Student: What surface does this nanobody cover on its target, the DUF4304 domain-containing protein from Bacillus badius?

Target: MDKKNFKESIHQSLLMQGFKKQRKFFIKEGVDTLVVIDLQKSNFSNSYYINYGFIIMQLHDNNKNVNLGNTDIKLRMRAFIEDKSMPEFDLDNDKLTEEILKFSLEKEYKENIEPSLDTKGLRNLFIKYSGLENSVSPEVRGILNIG

Starting nanobody: DVQLVESGGGLVQAGGSLRLSCAASGFTISTSNMYWGRQAPGKGREWVSGIYGESGRTAYASSVKGRFTISRDNAKNTLYLQMNNLKPEDTALYYCVKREIIAIDGGGTLKIKNYWGQGTQVTVSS

This is the structural model for those sequences.
């Protein structure tokens, strides 16, 4: 897939999902969360990671600045190609089409982002993805009531 | 200027009900993120319930879910919290909050800015 078309397809899909662009980040407000998406170029191949993260807004209620590159909870989107999920988007894979990219973005949004726009949904991510609790701060575990 | 004025607090027996109001001015609540918070004596601030932007999607702290209902009247620019089956642990100063997310130029940094009302006291006797 061409790099320009890849980035344009992501931009259009995220705008349709209600994200707005802030520098290299795509940002969407939930009720008590903020969703942040960015693209990360692989150092080893013609591939991208699509990173997404959540900021739990009540942990930041003291008017402190929040670095968009350092969200409270971090995950990566998967590319869904031929009944497999891949942790990166390989532009040299002929099976990564615009349609597959759009499908993958929509699937990740519906399964992991849209339900997680509040803290109840965020708790469910930790049930779904074993070990995710080890990647978050004690404050995050406390506010979400997870171990 | 953003102003938030809470009302409807008072003394109530356990099991009772109260309805809190927050009159907003200087902005439109129908497109804003609005929240009720509370602070009990000797404790930190607790997020209670929020209502999201134009969609009006709502969320609740687990301690109040099923007992409290957040709502808004966009024509009156007023936020409400209906509190039912009140418990002594619900005793607190209740305040409404407008949350704003501000992009800081030149960086990947946000400022989460809160505008606070002065609060209304709710006291639940056993």
């Amino acid at each position: 897939m061409d790099k320009k078309n890849f980035k344009e397809s992501i931009h259009q899909s995220l705008l349709m999902q209600g994200f707005k662009k802030q520098r290299k980040f795509f940002i969407k407000e939930g009720v008590d969360t903020l969703v942040v998406i960015d693209l990360q170029k692989s150092n080893f191949s013609n591939s991208y990671y699509i990173n997404y993260g959540f900021i739990i807004m009540q942990l930041h209620d003291n008017n402190k600045n929040v670095n968009l590159g350092n969200t409270d909870i971090k995950l990566r989107m998967r590319a869904f190609i031929e009944d497999k999920s891949m942790p990166e988007f390989d532009l040299d894979n002929d099976k990564l089409t615009e349609e597959i990219l759009k499908f993958s973005l929509e699937k990740e949004y519906k399964e992991n982002i849209e339900p997680s726009l509040d803290t109840k949904g965020l708790r469910n991510l930790f049930i779904k993805y074993s070990g995710l609790e080890n990647s978050v701060s004690p404050e995050v575990r406390g506010i979400l009531n997870i171990g | 200027d953003v102003q938030l004025v809470e009302s409807g607090g008072g003394l109530v027996q356990a099991g009772g009900s109260l309805r809190l109001s927050c009159a907003a001015s200087g902005f439109t609540i129908s497109t804003s993120n609005m929240y009720w918070g509370r602070q009990a004596p000797g404790k930190g601030r607790e997020w209670v319930s929020g209502i999201y932007g134009e969609s009006g999607r709502t969320a609740y702290a687990s301690s109040v879910k099923g007992r409290f209902t957040i709502s808004r009247d966009n024509a009156k620019n007023t936020l409400y919290l209906q509190m039912n089956n009140l418990k002594p642990e619900d005793t607190a100063l209740y305040y409404c909050v407008k949350r704003e997310i501000i992009a800081i130029d030149g960086g990947g940094t946000l400022k989460i800015k809160n505008y606070w009302g002065q609060g209304t006291q709710v006291t639940v006797s056993s």

Tutor: It covers strands and loops around target E29, V31 and V66, plus helical M57. Numbering is sequential along each chain, not an antibody scheme. All structures and binding effects here come from computation, not measurement.

Student: Would a mutant with R to Q at position 57 and R to V at position 99 improve on the start?

Tutor: No, it is a predicted setback. In CDR2, R57 only grazes the target, but CDR3's R99 lies against target M57 and forms a salt bridge with D61. Valine cannot pair with that charge, and no reliable pose emerges.

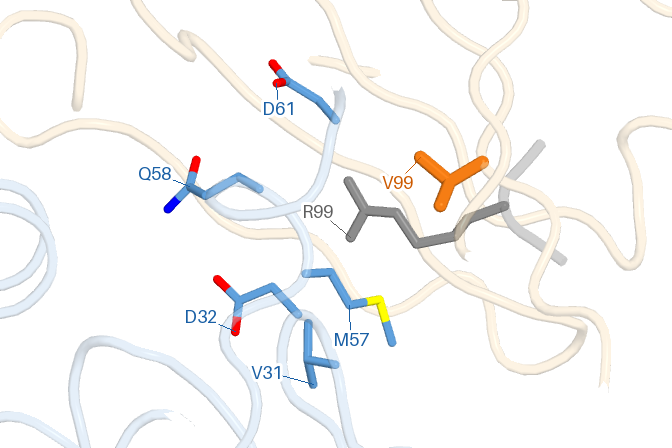
R to V at position 99 near target M57 and D61, with the old side chain gray, the new orange and target residues blue. In every panel, a dashed line is a polar contact in that particular model; some don't hold up in repeat predictions, and the text doesn't count them.

Student: Is binding diminished by T to E at position 109 with L to D at position 110?

Tutor: Yes, in the prediction, and the pose is uncertain. In CDR3, T109 touches target N65, while L110 pairs backbones with V66 and contacts L68. Acids may suit this partly greasy strand edge poorly.

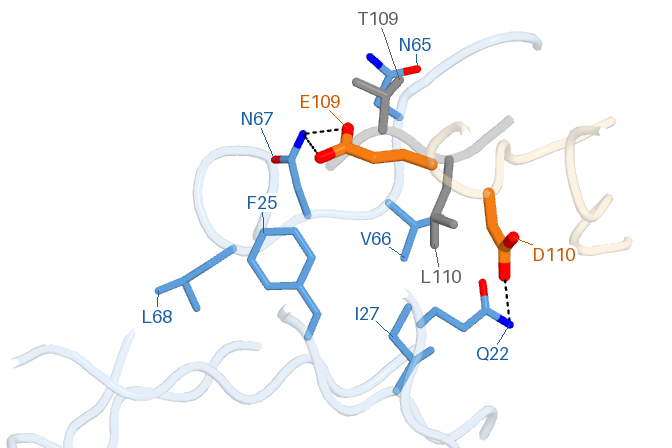
Substitutions at 109 and 110 near target N65, V66 and L68.

Student: What is the effect of R to Y at position 99 with L to K at position 110?

Tutor: Negative, as computed, with no dependable pose. The mutant gives up the charge facing target D61 and puts one beside nonpolar L68; either could hurt.

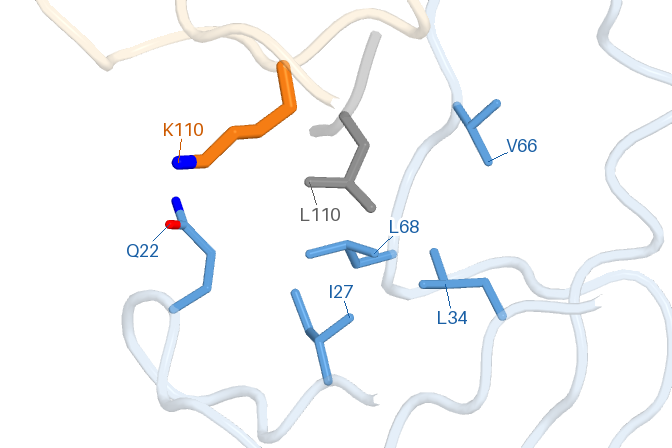
L to K at position 110, overlaid on the earlier pose, near target V66 and L68.

Student: Is I to W at position 101 with N to W at position 114 bad news?

Tutor: Yes, predicted binding weakens. In CDR3, I101 nestles against target E29, L34 and M57, and N114 hydrogen-bonds to D61 and N63. Tryptophans may crowd these sites, though the unresolved pose cannot show it.

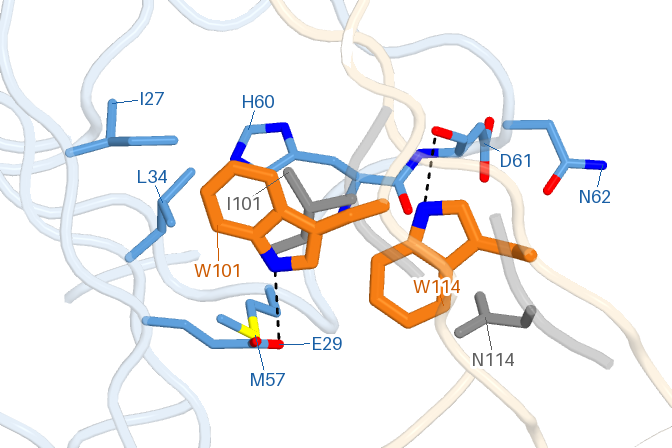
Substitutions at 101 and 114 near target L34, M57 and D61.

Student: Will G to K at position 108 with L to Y at position 110 bind worse?

Tutor: Yes, worse is the expectation. These CDR3 residues pair backbones with target L68 and V66. Larger side chains might disturb that pairing, but the mutant has no trustworthy placement.

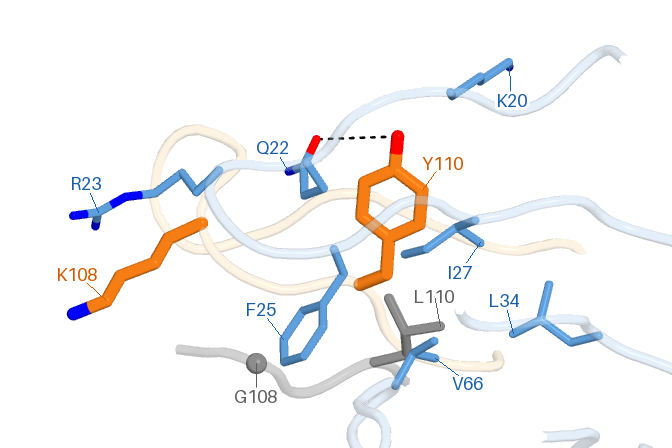
Substitutions at 108 and 110 near target F25 and V66.

Student: Would Y to F at position 52 with G to Y at position 108 improve our hit?

Tutor: Yes, a large predicted improvement, making this the current lead. Y108 keeps the backbone bond to target L68 and adds packing on F25, plausibly a favorable meeting of rings. In CDR2, F52 still touches target E29 but loses tyrosine's backbone bond there and its contacts with G30 and V31. Binder R57 now bonds to that backbone. Neither substitution can take sole credit.

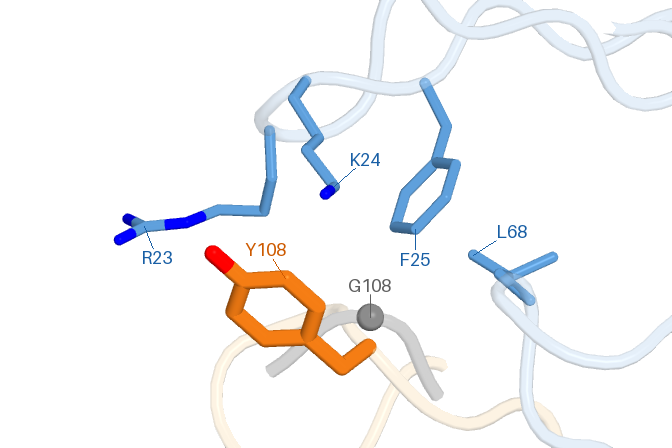
G to Y at position 108 near target F25 and L68.

Student: Against the current lead, is binding diminished by R to L at position 99 with I to V at position 101?

Tutor: Yes, sharply, in the model, leaving no credible pose. R99 rests on target M57 and I101 on E29; the shorter replacements may not reach them.

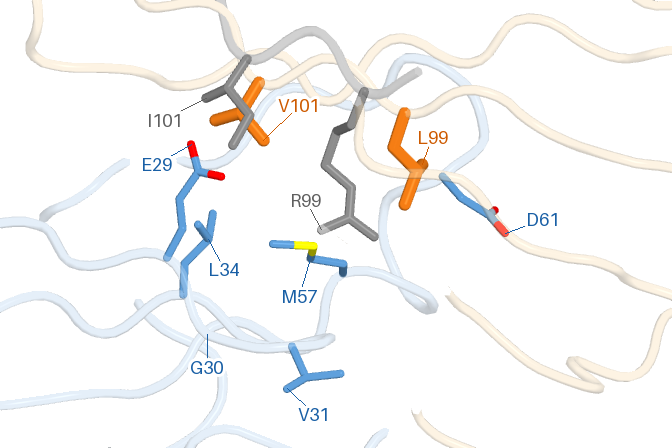
Substitutions at 99 and 101 near target E29 and M57.

Student: What is the effect of Y to F at position 108 with I to S at position 112?

Tutor: Strongly negative, as predicted, and the pose is doubtful. Phenylalanine keeps a ring for target F25, and CDR3's I112 only brushes V66 and its neighbors, so the contacts do not explain the drop.

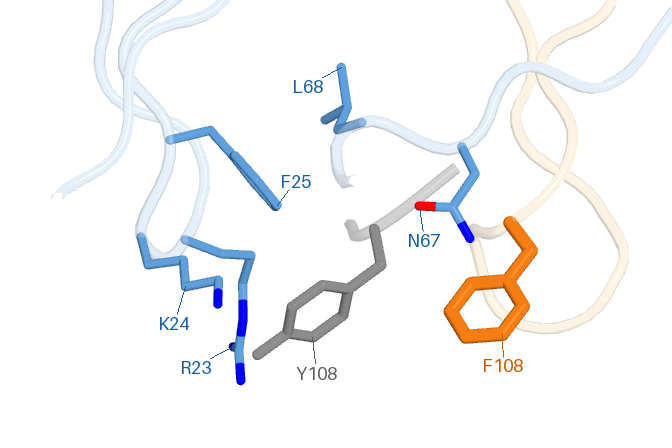
Y to F at position 108, overlaid on the earlier pose, near target F25.

Student: Is R to M at position 99 with I to T at position 102 bad news?

Tutor: No, it is very good news for predicted binding, and becomes the current lead. R99 touches target M57; M99 reaches L34 too, suggesting that a flexible, uncharged chain suits this greasy patch. Binder Y35 gains contacts with target M57 and the G30 backbone. CDR3's position 102 goes from no steady contact to skimming target Q22, and may also contribute.

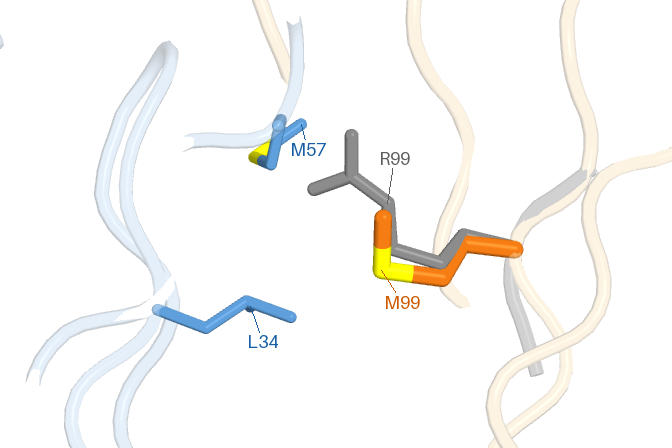
R to M at position 99 near target L34 and M57, with the old binder overlaid on the new pose.

Student: Will Y to T at position 35 with T to K at position 109 bind worse?

Tutor: Yes, far worse by prediction, with no settled pose. CDR1's Y35 bonds to the target's G30 backbone and leans on V31 and M57, a span probably beyond threonine. Lysine may also upset the contact with target N65.

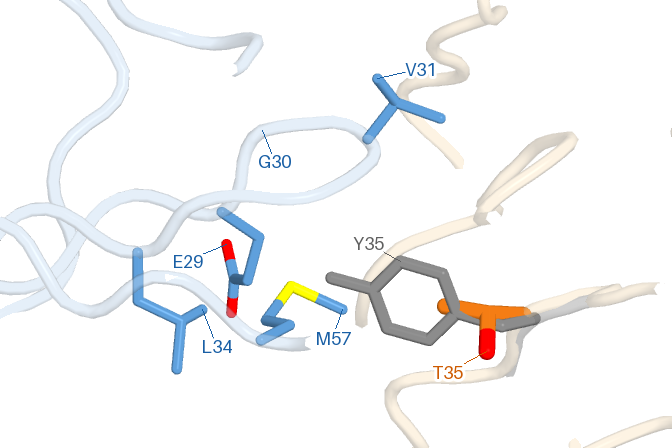
Y to T at position 35, overlaid on the earlier pose, near target G30, V31 and M57.

Student: Would M to R at position 99 with K to Y at position 113 improve on the current lead?

Tutor: No, a major computed setback. Either side chain at CDR3's position 113 touches target N63. Arginine keeps target M57 but loses L34, while binder Y35 loses target G30 and M57. That reverses the earlier gains, pointing toward position 99 without isolating it.

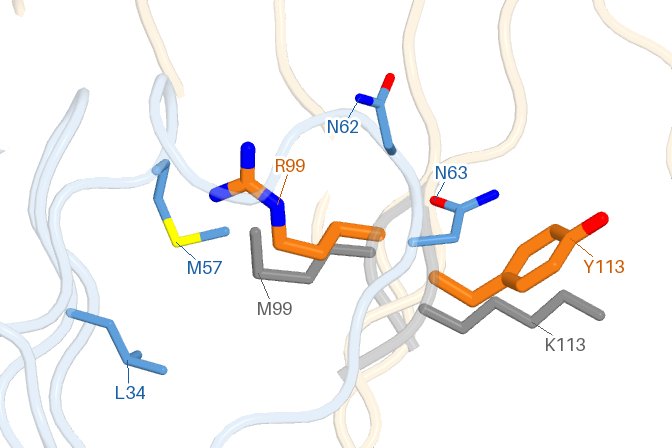
Substitutions at 99 and 113 near target L34, M57 and N63.

Student: Is binding diminished by T to Q at position 109 with I to S at position 112?

Tutor: Yes, greatly, in the prediction, and no firm pose remains. T109 touches target N65, while I112 now sits against L34 and V66 and pairs backbones with K64. Small, polar serine would probably leave that nonpolar surface uncovered.

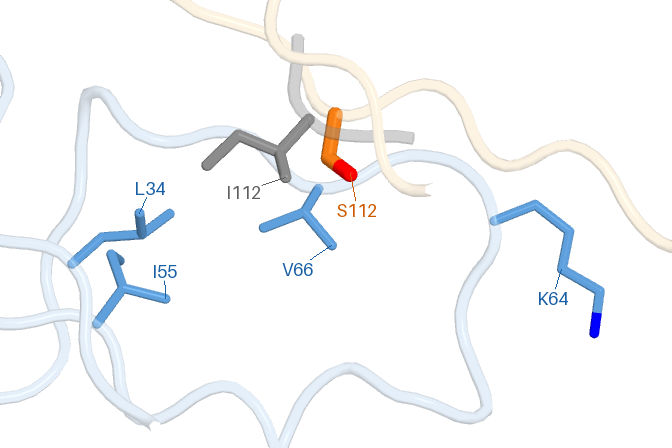
I to S at position 112 near target L34, K64 and V66.

Student: What is the effect of A to Q at position 103 with Y to E at position 108?

Tutor: Heavily negative, as modelled, without a reliable pose. CDR3's A103 lies against target R23, and Y108 now against K24. Glutamate might seem to suit these basic residues, but close packing may matter more.

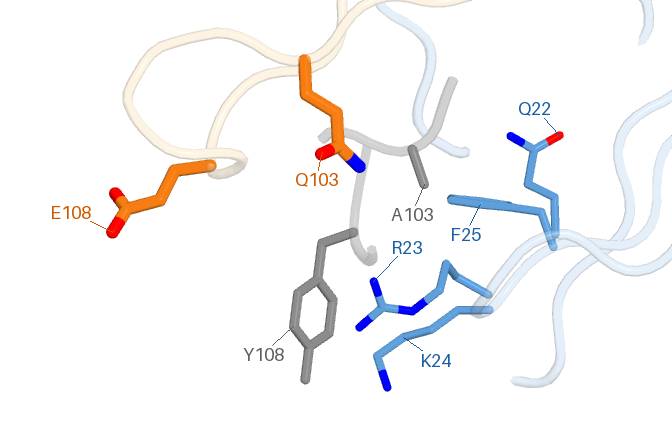
Substitutions at 103 and 108, overlaid on the earlier pose, near target R23 and K24.

Student: Is Y to H at position 35 with R to K at position 57 bad news?

Tutor: Yes, very bad for predicted binding; the placement is unclear. Histidine may fall short of the target's G30 backbone. Binder R57 lies along target K28 despite their like charges, and engages E29 through a salt bridge and a backbone bond. Lysine keeps the charge but has fewer hydrogen-bond donors.

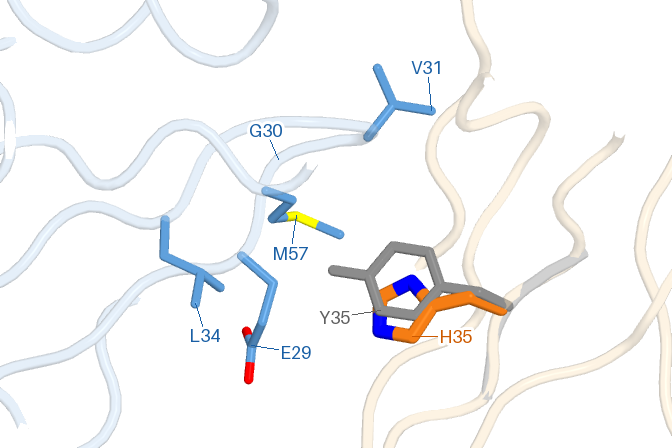
Y to H at position 35, overlaid on the earlier pose, near target G30 and M57.

Student: Will F to Y at position 52 with L to V at position 110 bind worse?

Tutor: Yes, it is expected to bind much worse. V110 keeps the backbone bond to target V66 but loses leucine's packing against Q22, F25, I27 and V36. Y52 adds contacts with target G30 and V31, while binder Y35 loses its G30 bond. Leucine's reach plausibly matters, though tyrosine may share the blame.

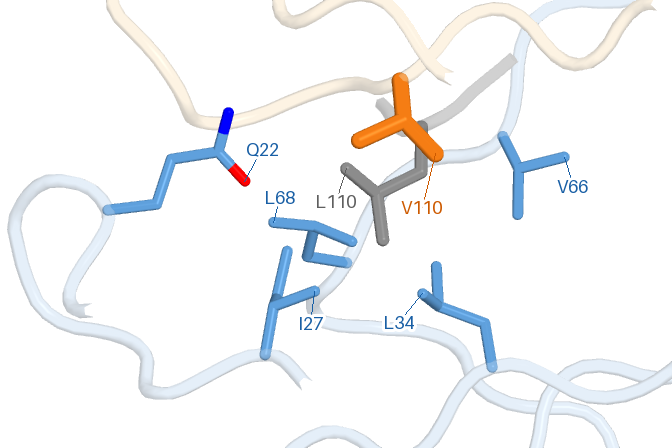
L to V at position 110 near target I27 and V66, with the old binder overlaid on the new pose.

Student: Would Y to V at position 35 with F to W at position 52 improve our hit?

Tutor: No, a severe predicted setback. The pose shifts: position 35 trades target G30, V31 and M57 for D32, position 52 trades E29 for V31, and binder N33 lets go of E29. Shrinking one side chain while enlarging the other seems to spoil the fit around this loop.

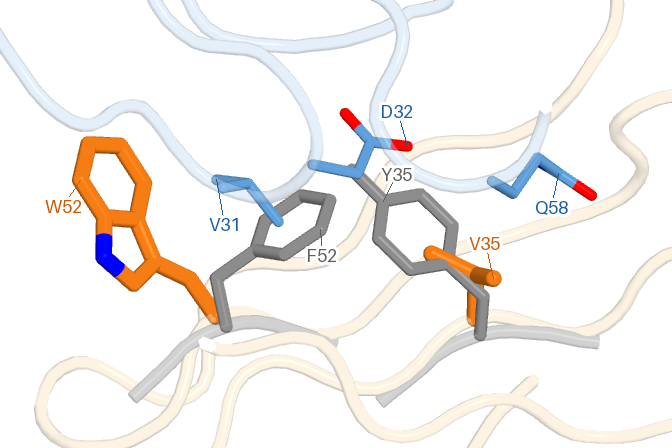
Substitutions at 35 and 52 near target V31 and D32, with the old binder overlaid on the new pose.

Student: Is binding diminished by T to W at position 109 with K to Y at position 111?

Tutor: Yes, steeply, as computed, with no convincing pose. T109 rests on target N65, and CDR3's K111 hardly meets K64 and N65. Bulky rings might disrupt the neighboring backbone pairing.

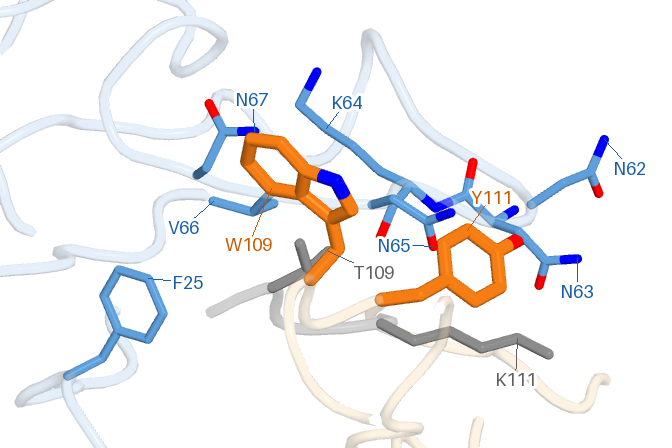
Substitutions at 109 and 111, overlaid on the earlier pose, near target K64 and N65.

Student: Which design comes out best?

Tutor: The current lead, carrying F52, M99, T102 and Y108. Its interface is confidently modelled, and its predicted binding far exceeds the start's.

Final nanobody: DVQLVESGGGLVQAGGSLRLSCAASGFTISTSNMYWGRQAPGKGREWVSGIFGESGRTAYASSVKGRFTISRDNAKNTLYLQMNNLKPEDTALYYCVKMEITAIDGGYTLKIKNYWGQGTQVTVSS

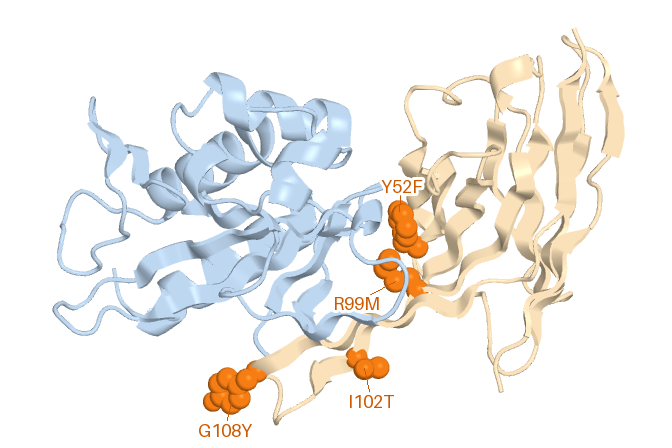
The final complex, target pale blue and binder pale orange, with side chains that differ from the start as orange spheres.

Student: What does this target want from a binder?

Tutor: The predictions favor nonpolar contacts framed by hydrogen bonds. Flexible M99 and I112 cover target L34, M57 and V66 between them, while L110 reaches F25, I27 and V36. The backbones at binder 110 and 112 pair with the target's strand. Around target E29 to V31, they favor polar N33, a long aromatic donor in Y35, the plain ring of F52 and charged R57. Aromatic Y108 rests on target K24, and N114 bonds to the H60 and D61 backbone.

They disfavor shrinking 35, 110 or 112, putting charge at 110, restoring arginine at 99 and enlarging T109. Since substitutions always come in pairs, each single-position preference remains an inference.